The surface that the binder covers is mostly helical, with exposed leucines and a tyrosine set among lysines and a glutamate. It belongs to an HTH HARE-type domain-containing protein from Mesomycoplasma hyopneumoniae, and the binder is a 90-residue helical miniprotein.

Target sequence: MGLKPKKGYKNVKTIISIAIDFLKNRESAHFSDIFLEVQTSLMSKWENQLPNLSTDKILTLKRGELYKLLSIDGNFVPLGDNYWTLRSDLNA

Starting binder: SEEDDKVVSEKFLKLVIPFLEKERKDIKESMKGVMDKDQIEEFEDVFDEIIEMLKKNPKRKYVIQLLEAYEDDEADELIEEIEKSDELEQ

In silico complex, binder last:
Amino acid sequence: MGLKPKKGYKNVKTIISIAIDFLKNRESAHFSDIFLEVQTSLMSKWENQLPNLSTDKILTLKRGELYKLLSIDGNFVPLGDNYWTLRSDLNA
Amino acid sequence: SEEDDKVVSEKFLKLVIPFLEKERKDIKESMKGVMDKDQIEEFEDVFDEIIEMLKKNPKRKYVIQLLEAYEDDEADELIEEIEKSDELEQ
């Protein structure tokens, strides 16, 4: 039974939560550094979710998803040259 | 196991595919101006592979896992509906 309880998602690390935690300790970071942190934390989860895709394809898909989340979520600010920072911590 | 290999109903597949197409579009829009044409095309090819897999063999486990991979309220709603249906009867 432990496939994936809906309520357990509230306590599981997400792409957004990892990116926020990564940027909290920094003034800014390049997209590739943020993605490496996300990948390090979530790659085995992604491999389980997408067992029919090779590693390279999973990474391609998840880079796209990270771009979307950084762009759409209200916590992140692009600084140019693909560097990013947290809105709430750095815009003050 | 054989129960874990059940496929989602055609009705749910008809909800999941449009959600995934919306996700593809949103991701492409976010990549615009940041990634080059070849990188966007590579992403599109992987997304096509996912869509084709779901059309051929939409196992319930894979559909839920795929929806979980997108941090999105609409995906969470779809997961809830699929899980509720399986718990009740079908």

The binder's first helix lies along the target's Gly64, Tyr67 and Lys68, and its second covers the target's Leu53, Lys57, Thr60 and Leu61. The third helix and the following loop reach the target's Gln49, Lys62 and Glu65, along with the stretch from Thr14 to Ile16.

All structures and effects described here come from computational predictions assessed at the interface, with nothing measured. Each round mutates the binder and compares the result with the baseline, the best design so far.

Round 1 pairs Glu23Gln with Ala69Ser and is predicted to be advantageous. Gln23 trades a salt bridge to the target's Lys68 for a hydrogen bond. Ser69 keeps alanine's backbone hydrogen bond to the target's Lys62, adds another hydrogen bond to that residue and touches the target's Gln49. A small hydroxyl offers polar contact with little bulk, though the gain cannot be assigned to either mutation alone. Both enter the baseline.

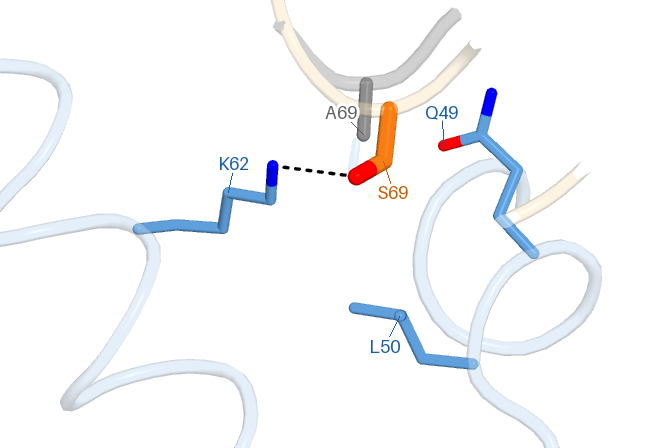
Ala69Ser beside the target's Gln49, Leu50 and Lys62, with the old side chain gray, the new one orange and target residues blue. Throughout, dashed lines are the polar contacts of just the one model drawn; the discussion ignores those that don't recur across predictions.

In round 2, Met31Trp and Tyr62Phe are predicted to be damaging. Trp31 extends methionine's contact with the target's Tyr67 to neighboring Gly64, while binder position 62 stays marginal. Elsewhere, the binder's Asp26 gains a salt bridge and its Tyr70 a contact, but its Ser69 leaves the target's Gln49. These contacts do not readily explain the decline, and the pair is dropped.

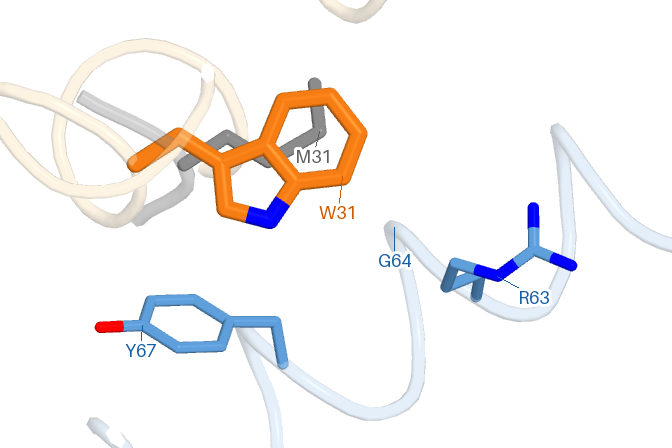
Met31Trp near the target's Arg63, Gly64 and Tyr67.

Gln23Leu and Glu71Asp, in round 3, are predicted to be tolerated. Leu23 cannot hydrogen-bond through its side chain, but rests against the target's Lys68. The shorter Asp71 stays by the target's Thr14, Glu65 and Leu69 while losing hydrogen bonds to the backbone of its Ile15 and Ile16. New contact between the binder's Tyr70 and the target's Glu65 may compensate. The baseline stands.

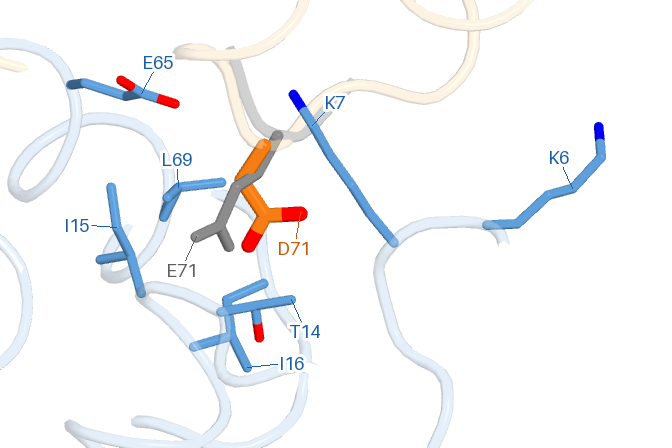
Glu71Asp with the target's Thr14, Ile15, Ile16, Glu65 and Leu69.

Round 4 brings Asp26Gly and Tyr70Phe, a combination predicted to be advantageous. Gly26 gives up most of aspartate's contact with the target's Lys68, and Phe70, like tyrosine, only grazes the target's Lys62 and Glu65. The binder's Val46 also slips off the target's Leu61. The contacts leave this gain unexplained, but both mutations carry forward.

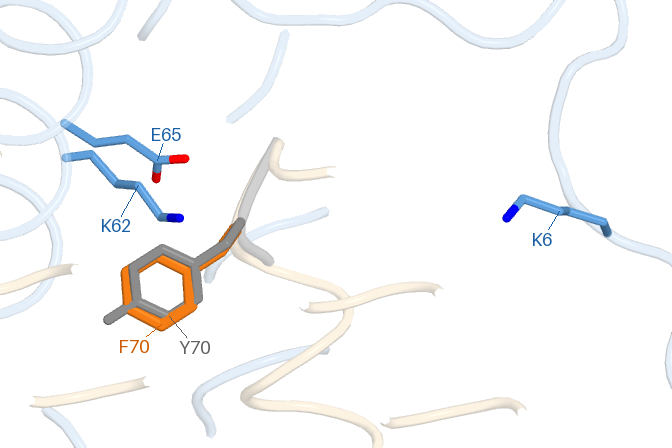
Tyr70Phe near the target's Lys6, Lys62 and Glu65.

For Glu71Lys with Asp72Glu, round 5 predicts a damaging effect. Glu72 preserves the salt bridge to the target's Lys68. Lys71, however, loses all of glutamate's contacts, including hydrogen bonds to the backbone of the target's Ile15 and Ile16, and brings its positive charge near the target's Lys45. Backbone NH groups suit an acceptor such as a carboxylate, so the charge reversal is the likelier cause. Neither mutation is kept.

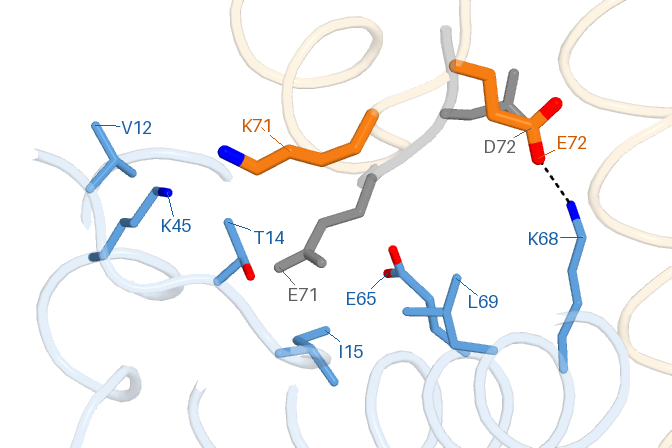
Glu71Lys and Asp72Glu with the target's Thr14, Ile15, Lys45, Glu65 and Lys68.

Round 6 combines Phe70Gln with Asp72Glu and is predicted to be severely damaging. Glu72 again holds the salt bridge, and Gln70 only brushes the target's Glu65. The binder's neighboring Glu71 loses its hydrogen bonds to the target's Ile16 and Glu65 and its contact with the target's Leu69. The ring at position 70 may therefore help set the loop's shape, despite touching little itself. The baseline is unchanged.

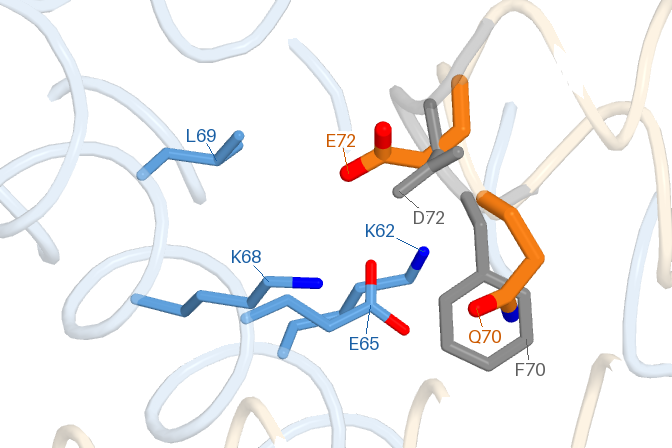
Phe70Gln and Asp72Glu near the target's Lys62, Glu65, Lys68 and Leu69.

In round 7, Phe43Leu together with Glu71Asp is predicted to be advantageous. The smaller, still hydrophobic Leu43 meets the target's Thr60, where phenylalanine met its Leu61. This time Asp71 retains all of glutamate's contacts, including those to the target's Ile15 and Ile16, and the binder's Phe70 settles against the target's Glu65. Aspartate's fit seems to depend on its surroundings. Both mutations join the baseline.

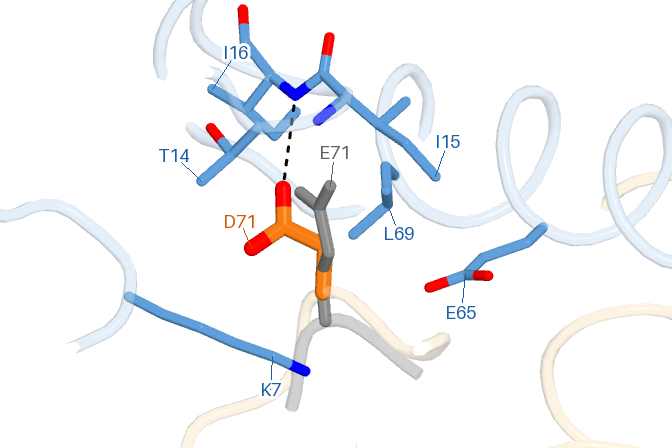
Glu71Asp among the target's Thr14, Ile15, Ile16, Glu65 and Leu69.

Glu42Gln and Ser69Leu follow in round 8, with a strongly damaging effect predicted. Gln42 largely withdraws from the target's Thr60. Leu69 keeps the backbone hydrogen bond to the target's Lys62 but loses serine's additional one, along with contact to the target's Gln49. The binder's Phe70 leaves the target's Glu65, and its Asp71 loses a contact with the target's Thr14 and a hydrogen bond to its Ile15. Leucine's bulk may be displacing the loop. The pair is discarded.

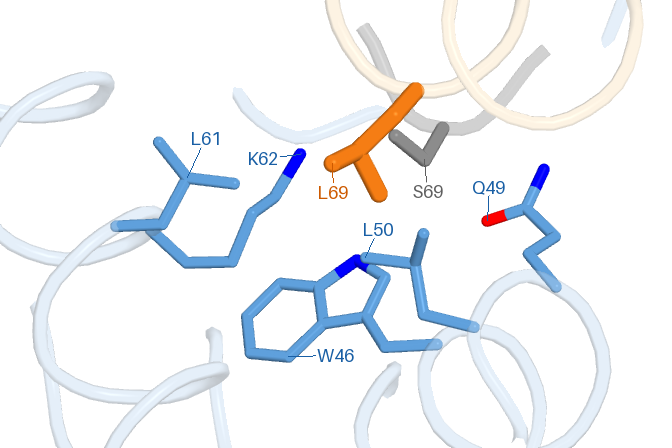
Ser69Leu with the target's Trp46, Gln49, Leu50, Leu61 and Lys62.

Round 9 tests Val34Ile and Phe70Leu, which are predicted to be highly damaging. Ile34 leans on the target's Tyr67 just as valine does. Leu70 loses the ring's contact with the target's Leu61 and only skims its Glu65, while the binder's Asp71 lets go of the target's Ile15 and Ile16. As with glutamine, replacing the ring coincides with a loosened neighbor, suggesting that hydrophobicity alone is not enough. The baseline stays.

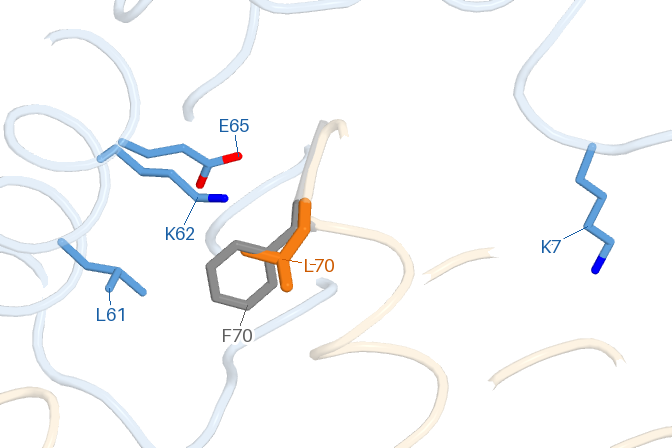
Phe70Leu near the target's Lys7, Leu61, Lys62 and Glu65.

Ile50Leu with Ser69Leu, in round 10, is predicted to be very damaging. Leu50 in the binder keeps isoleucine's contact with the target's Leu53. The binder's Leu69 reaches the target's Trp46, Leu50, Leu61 and Lys62, but serine's extra hydrogen bond disappears, as does the bond from the binder's Asp71 to the target's Ile16. Two large declines now share Ser69Leu, which points to it as the cause even though it touches more residues here. Neither mutation is retained.

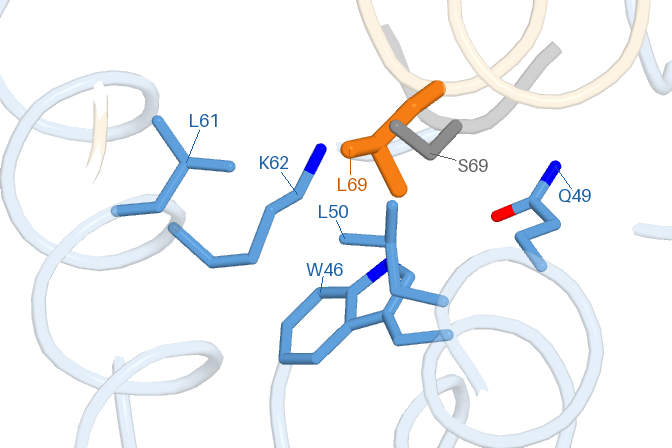
Ser69Leu among the target's Trp46, Gln49, Leu50, Leu61 and Lys62.

Round 11 makes Asp76Glu and Glu83Asp in the fourth helix, and the prediction is that they are tolerated. Asp76 has only slight contact with the target's Lys7, and Glu83 forms a salt bridge to the target's Lys4. Neither replacement holds a steady contact, so these peripheral interactions appear to contribute little. The baseline remains.

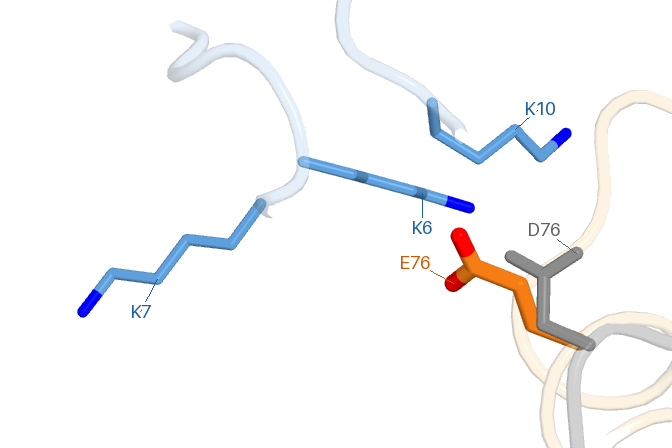
Asp76Glu near the target's Lys6, Lys7 and Lys10.

In round 12, Gln23Glu and Ile27Val are predicted to be tolerated. Glu23 restores the salt bridge to the target's Lys68 but sits near the like charge of its Glu65, effects that may cancel. Val27 keeps the target's Gly64 and Lys68 and falls short of its Glu65. Elsewhere the binder's Tyr62 gains a contact and its Phe70 loses one. Neither mutation carries forward.

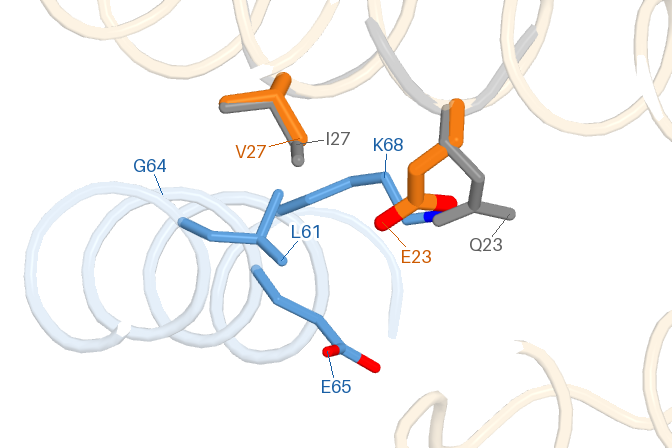
Gln23Glu and Ile27Val with the target's Leu61, Gly64, Glu65 and Lys68.

Gln65Leu and Glu83Arg make up round 13 and are predicted to be tolerated. The binder's Leu65 lies against the target's Gln49 as glutamine does, so this contact seems not to need an amide. Arg83 forfeits the salt bridge to the target's Lys4, again at no evident cost. The baseline holds.

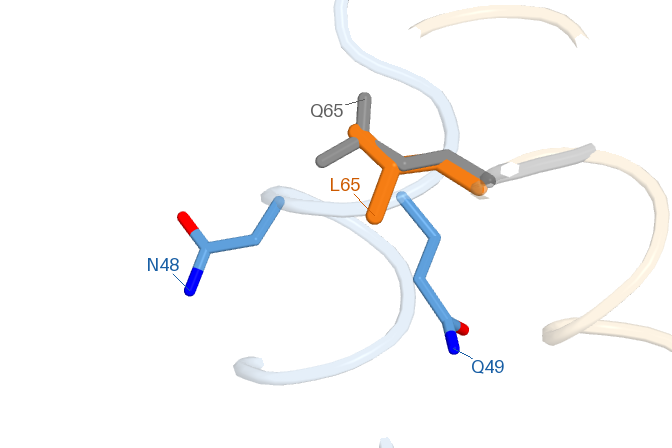
Gln65Leu beside the target's Asn48 and Gln49.

Round 14 introduces Met35Phe and Asp72Glu, for which the predicted effect is neutral. Phe35 keeps the target's Tyr67 and also reaches its Phe31. Glu72 maintains the salt bridge to the target's Lys68 but approaches its negatively charged Glu65. Tolerance here suggests that the partners of Asp72Glu drove the declines in rounds 5 and 6. The pair is not adopted.

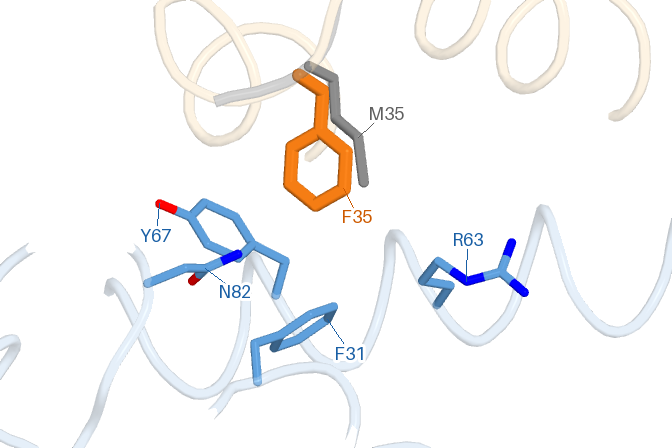
Met35Phe with the target's Phe31, Arg63, Tyr67 and Asn82.

Ser69Ala and Asp71Glu, two reversions in round 15, are predicted to be tolerated. Ala69 loses the extra hydrogen bond to the target's Lys62 but keeps the backbone one, and Glu71 reproduces aspartate's contacts. The binder's Glu68 gains a backbone hydrogen bond to the target's Gln49, while its Phe70 leaves the target's Glu65. Small size thus seems more important than a hydroxyl at position 69, and either acid serves at 71. The baseline is retained.

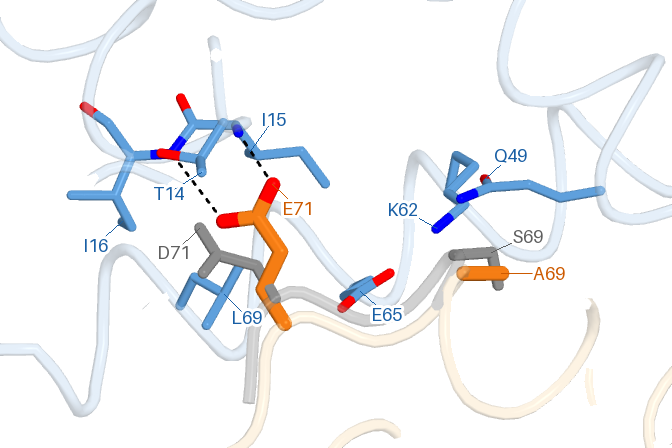
Ser69Ala and Asp71Glu with the target's Ile15, Ile16, Gln49, Lys62 and Glu65.

Round 16 joins Ile27Met to Asp72Trp and is predicted to be tolerated. Met27 adds the target's Leu61 to isoleucine's contacts. Trp72 exchanges the salt bridge for a hydrogen bond to the target's Glu65 and contact with its Lys68, Leu69 and Ile72. The binder's Ser30, Ser69 and Phe70 each lose an interaction, perhaps offsetting these gains. The baseline does not change.

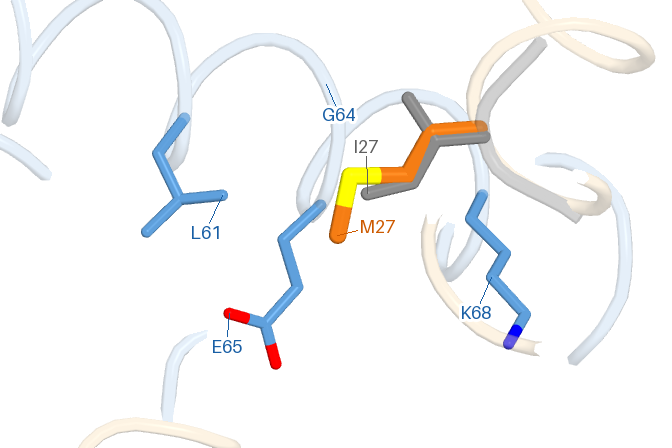
Ile27Met near the target's Leu61, Gly64, Glu65 and Lys68.

The best design is the baseline from round 7, carrying Glu23Gln, Asp26Gly, Phe43Leu, Ala69Ser, Tyr70Phe and Glu71Asp. Its interface is confidently modelled and is predicted to be far better than the starting one.

Final binder: SEEDDKVVSEKFLKLVIPFLEKQRKGIKESMKGVMDKDQIEELEDVFDEIIEMLKKNPKRKYVIQLLESFDDDEADELIEEIEKSDELEQ

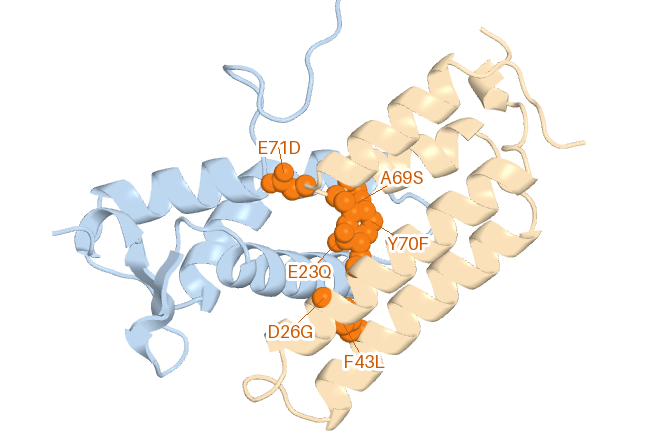
The final complex, with the target pale blue, the binder pale orange and side chains that differ from the start as orange spheres.

Against this target, the predictions most clearly favor a particular trio of binder residues. Position 69 suits serine or alanine beside the target's Lys62. Position 70 suits an aromatic ring, with phenylalanine lying against the target's Leu61 and Glu65. Position 71 suits aspartate or glutamate, hydrogen-bonded to the backbone of the target's Ile15 and Ile16.

Around this trio, the favored design places hydrophobic binder residues 27, 31, 34 and 35 along the target's helix from Gly64 to Lys68, and 43, 46, 47 and 50 over the target's Leu53, Thr60 and Leu61. The binder's Glu49 pairs with the target's Lys57, though its importance is untested. Binder positions 23, 27, 65, 72, 76 and 83 accept some variety.

The predictions disfavor leucine at binder position 69, leucine or glutamine at 70, lysine at 71, and the combination of Trp31 and Phe62. Since the mutations come in pairs, these assignments are inferences, but every large decline coincides with the acid at position 71 losing part of its hold on the target's backbone.